# Mutating a helical minibinder against a JAB domain protein

The site on this JAB domain-containing protein from Shewanella halifaxensis poses a mixed chemical problem. Aromatic side chains on its strands lie among acidic and polar groups, so a binder has to cover greasy surface without stranding nearby charges away from water. The starting design was a 70-residue minibinder that met the site with two helices.

Target sequence: MSGLVYMEFKGAGVTVYVNDDVVKIWLSSRQISFSTHEAFGVLIASTSEDRKEYWIESVTVPKPEDSSTRCSFILKDISHQLTVDKAFSDSEGQLIYLGTWHTHPQEKPVPSDIDKVDWKNCIKDNLDRRLFFVIVGTERVHIYTKGIFGFKALMPI

Starting binder sequence: GDSDEERARKRRRYENFKARAMARLERAKAELFAGDEEDSEEEKARKRELARGMEARVEHVLQRFWEALQ

A model of the two together, with the target as the first chain:
């Protein structure tokens, strides 16, 4: 049994902590079966005053108005935004949207061109904050953030 | 250096974060022990050890969060 019920990642001048509940959701959402559709959602997280530490405290998951295939997904269900709004209100503004997560059927996935376009759009809509983008492979979880020359993967610790 | 106001704001932020972390921990423990009336003593001991591990990790996260606020 791994001693790490939650995960920590470092890189690009920041540290990201992932809550146990979120890790459990990601591990249970992996595309282990060939027929499993992509799972996805938004990240709800808090950050330190100096914006160098981030805590992914919860995530949303696919909802009825969303759609997905083996290799794609569309985030349409208003519940994602409602969940973020409630978390923000309930936390006195400490919990905010800080990016997205989705699964890949590969063991050690890399972001696709479609992923990168989507991530750039998320960033354009949220210029006031740093975003993180999570890809959950069948073996590895990768967390990316925008660097100077593209998206950088954070290192697990 | 922090002012009294800065210290109070940091304490409030910490306590808010801690309250969320503790609520999640308690939910996780409740799920772990759900239906444990059928568990053997060995299984109960394993669940108690897992719970202690979860508690230790939450305490570690809370300490890291507090340090990050300073």

All structures and binding effects described here were computed, not measured. Each design was made from the best one so far, called the working design, and compared with it. Mutations were carried forward only when the prediction improved.

## Design 1: F65->L

Binder F65, on helix 2, rested against target W55. Replacing it with leucine brought a predicted loss of affinity. The variant could not be placed reliably, perhaps because leucine offers the tryptophan less flat surface than a ring does.

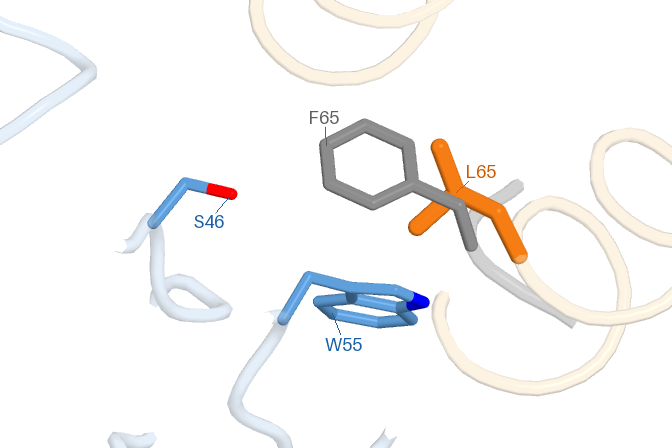
F65->L near target S46 and W55, with the old side chain in gray, the new one in orange and target residues in blue. Only one of the repeated predictions is pictured each time, with dashes for its possible hydrogen bonds; the text goes by what most predictions agree on, which may be fewer bonds.

## Design 2: R13->K and R27->K

On helix 1, R13 formed a salt bridge with target E49, hydrogen-bonded to the T47 backbone and lay against Q94, while R27 grazed target D21. With lysine at both positions, predicted affinity was similar to that of the working design. K13 kept the E49 and Q94 contacts, and K27 made no lasting contact. The lost backbone hydrogen bond appeared dispensable.

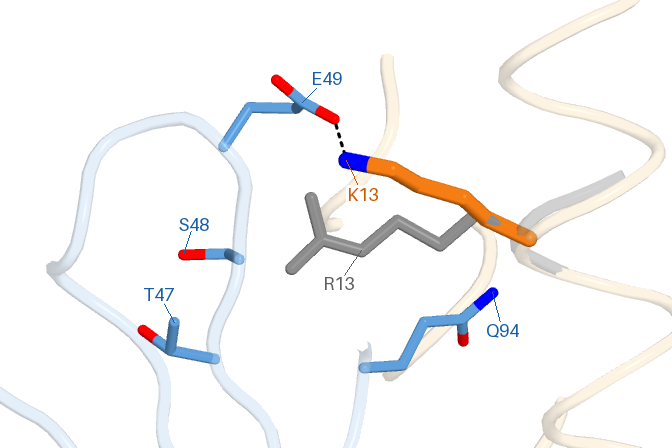
R13->K with target T47, S48, E49 and Q94.

## Design 3: R12->Y and F65->L

R12 on helix 1 brushed target E92 and Q94, and F65 leaned on target W55. The two mutations loosened the binder's modelled grip, and no dependable pose emerged. F65->L had done the same alone, so little could be learned about the tyrosine.

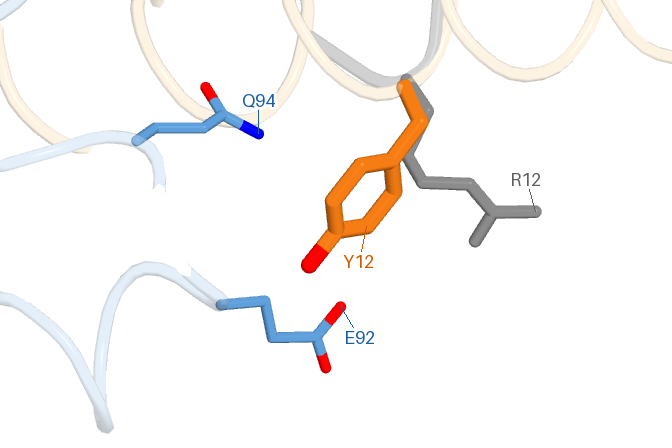
R12->Y with target E92 and Q94.

## Design 4: R57->F and A68->Y

On helix 2, R57 lay against target Y6, and A68 against target E53 and W55. Installing both aromatic residues led to a predicted drop in affinity. The binding geometry became uncertain, and neither mutation could be singled out as the cause.

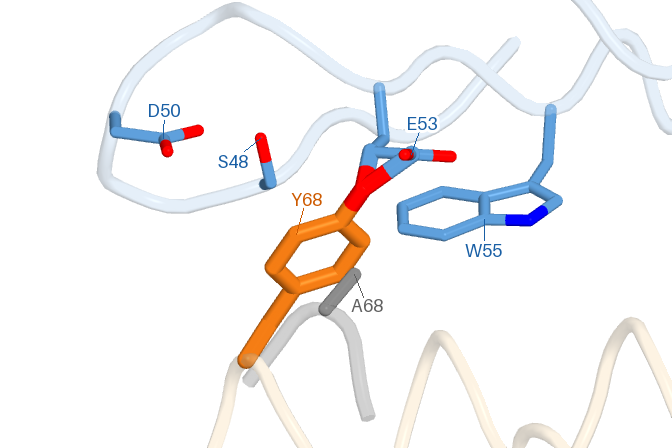
A68->Y with target S48, D50, E53 and W55.

## Design 5: V61->L

V61, on helix 2, touched target Y6. With leucine there, predicted affinity was higher, and this became the working design. L61 reached target Y17 and W55, although binder R13 lost its salt bridge to target E49. The longer hydrocarbon chain probably filled the space beside the aromatic rings better.

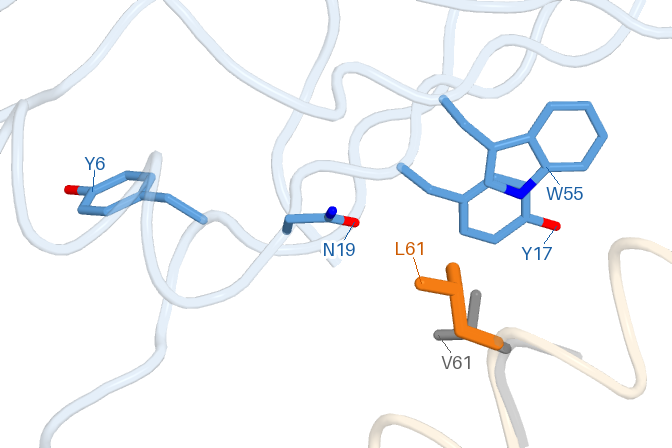
V61->L with target Y6, Y17, N19 and W55.

## Design 6: R24->V

R24 on helix 1 formed a salt bridge with target E57. Changing it to valine weakened the binder's computed hold. The pose shifted, V24 settled against target V5 and D20, and binder L61 came off target W55. Both the lost charge pair and the disturbed packing may have contributed.

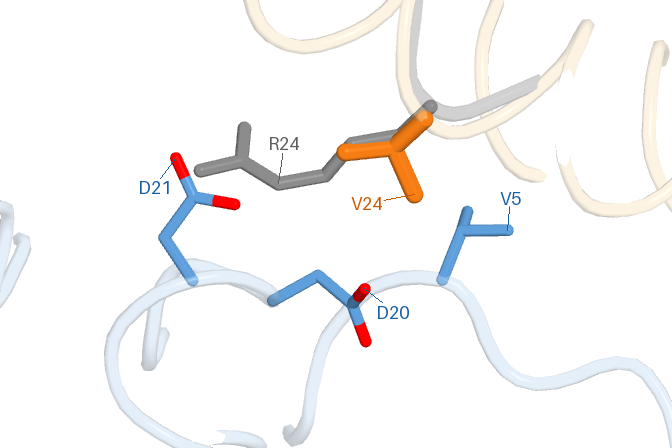
R24->V with target V5, D20 and D21, the old binder laid onto the new pose.

## Design 7: R9->M

R9, early in helix 1, only skimmed target E49. The methionine variant was predicted to bind about as well. M9 found no stable partner, and in this pose there had apparently been little to lose.

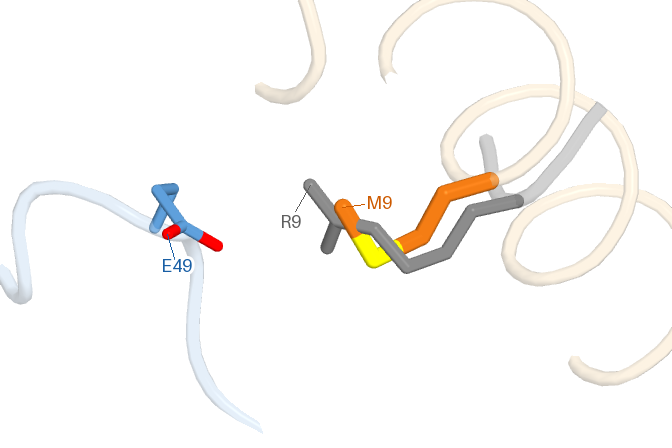
R9->M with target E49.

## Design 8: A68->I

A68 sat against target W55. With isoleucine in its place, expected affinity was lower than that of the working design, and no clear pose was found. A side chain that branches so close to the backbone may have fitted poorly beside the tryptophan.

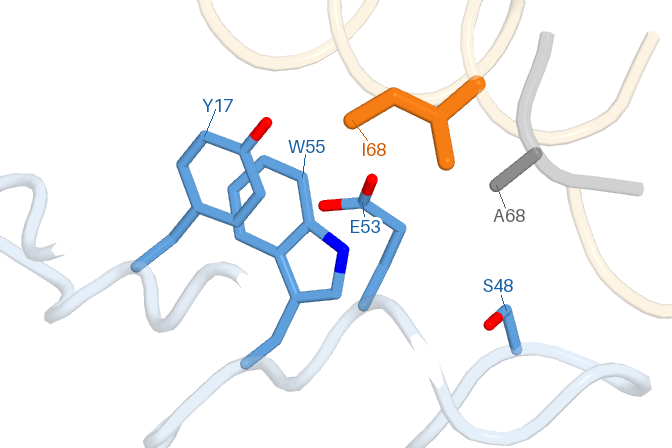
A68->I with target Y17, S48, E53 and W55.

## Design 9: L61->D

L61 nestled against target Y17 and W55. Aspartate at this position greatly loosened the modelled grip and left the pose unresolved. The likely cost was burying a carboxylate against aromatic rings while giving up leucine's packing.

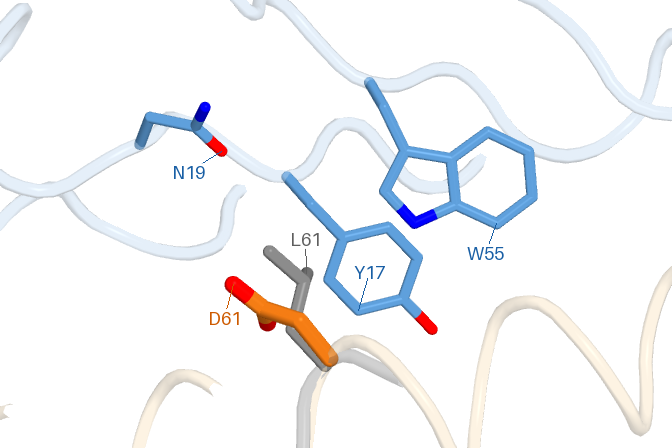
L61->D with target Y17, N19 and W55, the variant laid onto the earlier design's pose.

## Design 10: R20->K and R57->K

R20 on helix 1 paired with target E57 and touched L95, while binder R57 paired with target D20 and touched L4 and M7. The double lysine variant showed little change in predicted affinity. In a shifted pose, K20 made no lasting contact and K57 lay on target V5 and Y6. Binder R13 took over the salt bridge to target E57, which may have compensated.

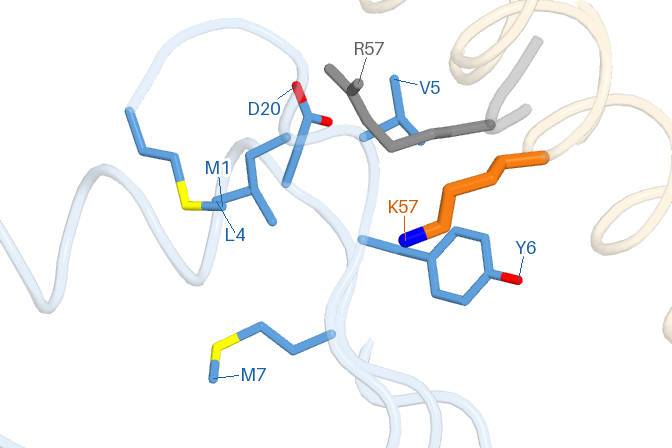
R57->K with target M1, L4, V5, Y6, M7 and D20.

## Design 11: R64->Y

R64 on helix 2 lay along target Y17. With tyrosine substituted, predicted affinity was far lower, and the binder could not be positioned with confidence. A rigid ring may not have fitted where arginine could bend, and the positive charge may also have suited this acidic surface.

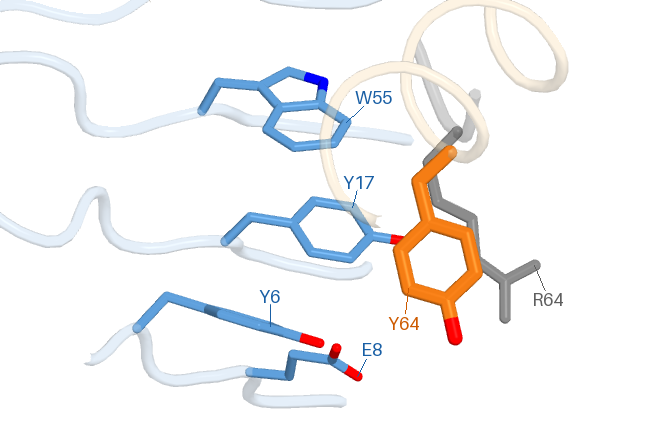
R64->Y with target Y6, E8, Y17 and W55.

## Design 12: F65->L

F65 still contacted target W55, now with L61 alongside. The change to leucine slackened the computed grip, again without a trustworthy pose. The extra packing from L61 did not seem to replace the ring.

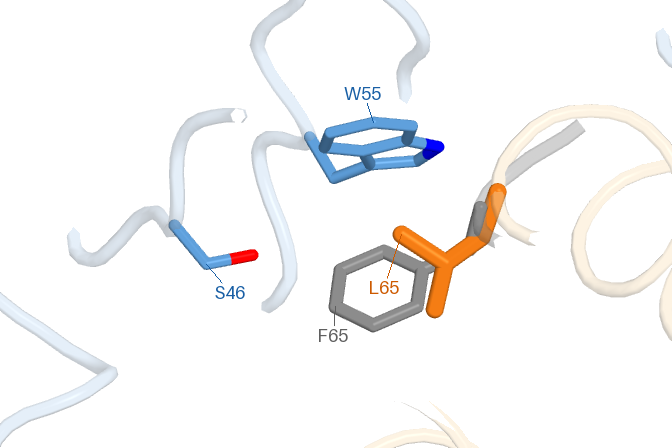
F65->L with target S46 and W55.

## Design 13: R13->I and F65->Y

R13 hydrogen-bonded to the target T47 backbone and to Q94, against which it also packed, and F65 lay on target W55. Together the mutations gave a predicted gain in affinity, and both entered the working design. I13 kept the packing on Q94, and Y65 stayed on W55. The pose shifted, moving binder R24 from target E57 to N19 and D21 and pairing binder R27 with D21. The gain could not be assigned to either mutation alone.

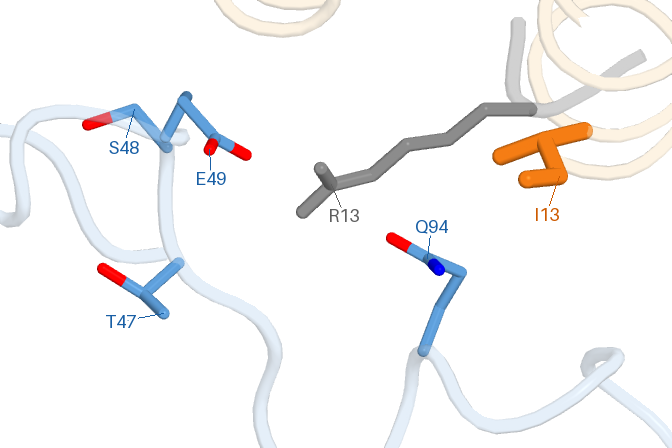
R13->I with target T47, S48, E49 and Q94.

## Design 14: M54->D

M54 on helix 2 covered target G3 and V5. With aspartate there, expected affinity fell far below that of the working design. D54 touched target G3 and L4 and hydrogen-bonded to the L4 backbone. That bond probably could not repay the loss of hydrophobic cover and the cost of taking a charge out of water.

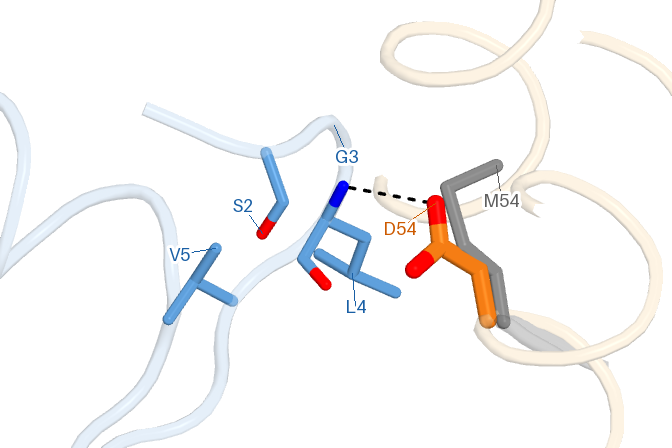
M54->D with target S2, G3, L4 and V5.

## Design 15: I13->T

I13 rested on target Q94. Threonine in its place loosened the modelled hold. T13 still touched Q94, but the pose shifted and binder R24 and R27 left target D21. The smaller side chain may have supported helix 1 less well than a long one.

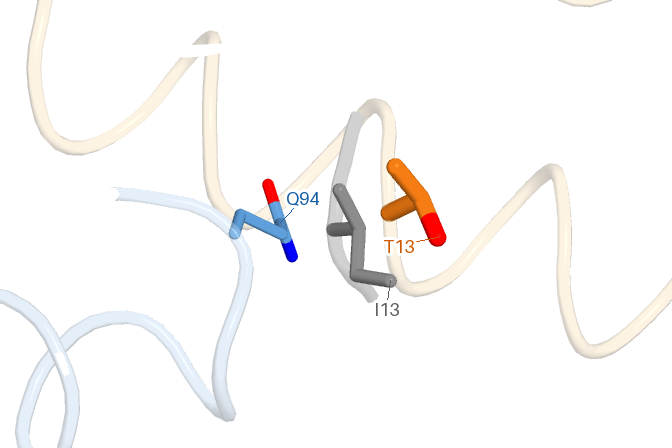
I13->T with target Q94.

## Design 16: R57->K and Y65->F

Binder R57 touched target L4 and Y6 and hydrogen-bonded with the Y6 backbone, while Y65 lay on target W55. Mutating both left predicted affinity about level. K57 packed against target V5 and Y6 and kept a hydrogen bond to Y6 through its own backbone, and F65 remained on W55. This suggested that the ring at position 65 mattered more than its hydroxyl.

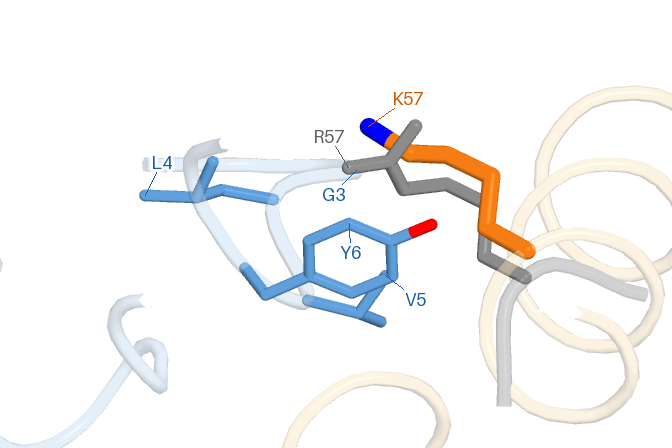
R57->K with target G3, L4, V5 and Y6.

## Design 17: F17->W and A68->F

Binder F17 on helix 1 lay against target W55 and E57. A68 touched target S48 and W55 and shared a backbone hydrogen bond with E49. With both residues enlarged, predicted affinity was higher, and the pair joined the working design.

In a shifted pose, W17 kept the phenylalanine's contacts and added packing and a hydrogen bond with target N19, as its indole NH allows. F68 spread across target S46, T47, S48, E53, Y54 and W55. Broader coverage plausibly explained the gain, though neither mutation was tested alone.

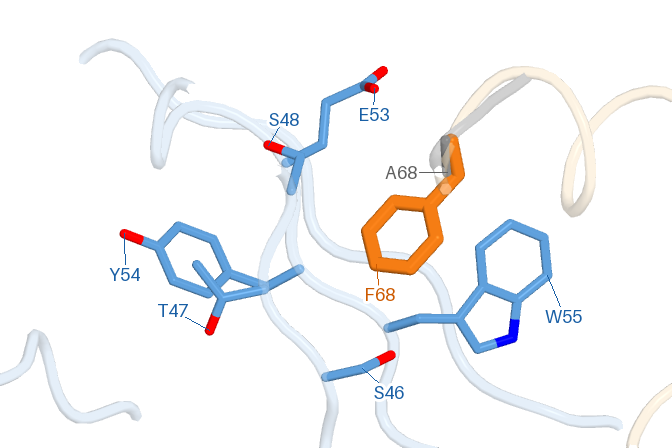
A68->F with target S46, T47, S48, E53, Y54 and W55, the old binder laid onto the new pose.

## Design 18: A45->E and V58->F

On helix 2, A45 had no regular contact with the target, and V58 grazed target L4. The two mutations weakened the computed grip. E45 stayed clear of the target and F58 pressed on L4, but binder W17 lost its packing on target N19 and E57. Added bulk in one place may have disturbed the fit in another, although an effect of E45 could not be excluded.

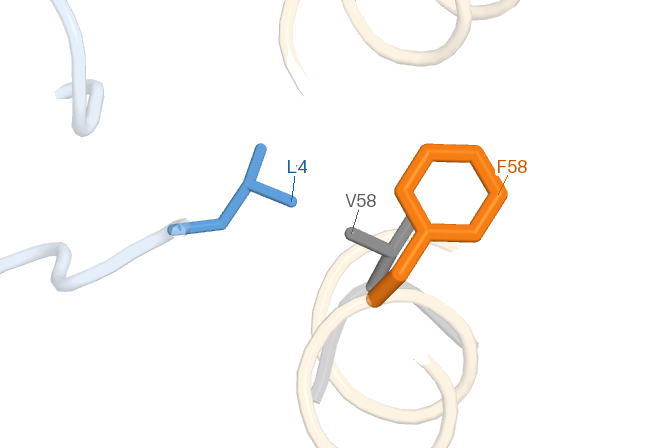
V58->F with target L4.

## Design 19: I13->N and Q70->N

I13 lay against target Q94, and the binder's terminal Q70 brushed target E49. Asparagine at both positions brought a large predicted loss of affinity, with no credible pose. The earlier threonine result made a short polar residue at position 13 the likelier cause, but this was not isolated.

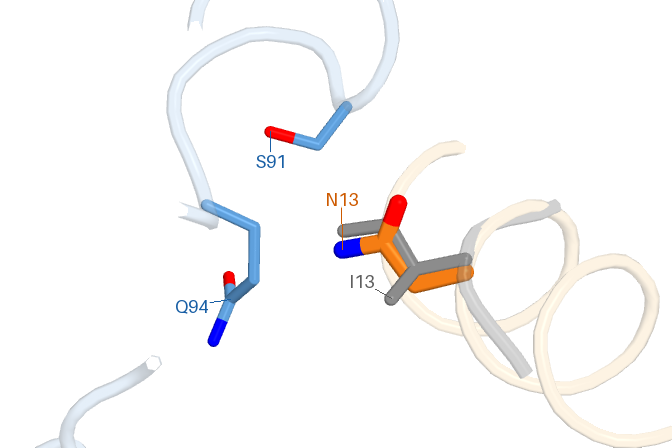
I13->N with target S91 and Q94, the variant laid onto the earlier design's pose.

## The final design and what the target favors

The best design overall was design 17, carrying R13->I, F17->W, V61->L, F65->Y and A68->F. It was predicted to bind far better than the starting design, and its interface was modelled with confidence.

Final binder sequence: GDSDEERARKRRIYENWKARAMARLERAKAELFAGDEEDSEEEKARKRELARGMEARVEHLLQRYWEFLQ

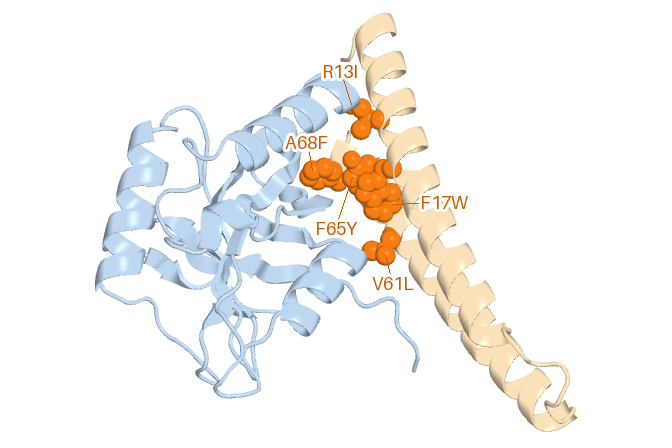
The final complex, with the target in pale blue, the binder in pale orange and side chains that differ from the start as orange spheres.

The predictions favored a hydrophobic cluster around target W55, with leucine at binder position 61, an aromatic ring at 65 and, as a pair, tryptophan at 17 and phenylalanine at 68. Position 64 did better with flexible arginine than with tyrosine. Beside the cluster, isoleucine or a long basic side chain at 13 suited target Q94, and methionine at 54 suited the target's N-terminal segment.

Basic residues met the acidic rim in the final model, with binder K10 at target E49, R12 at E92, R20 at E57 and R24 at D20 and D21. Lysine was tolerated at 20 and 57, whereas valine at 24 was not.

The predictions argued against aspartate at 54 or 61, leucine at 65, isoleucine at 68 and short polar residues at 13. Extra aromatic bulk was no general remedy, since designs carrying F57 with Y68, or F58 with E45, were also predicted to bind less well.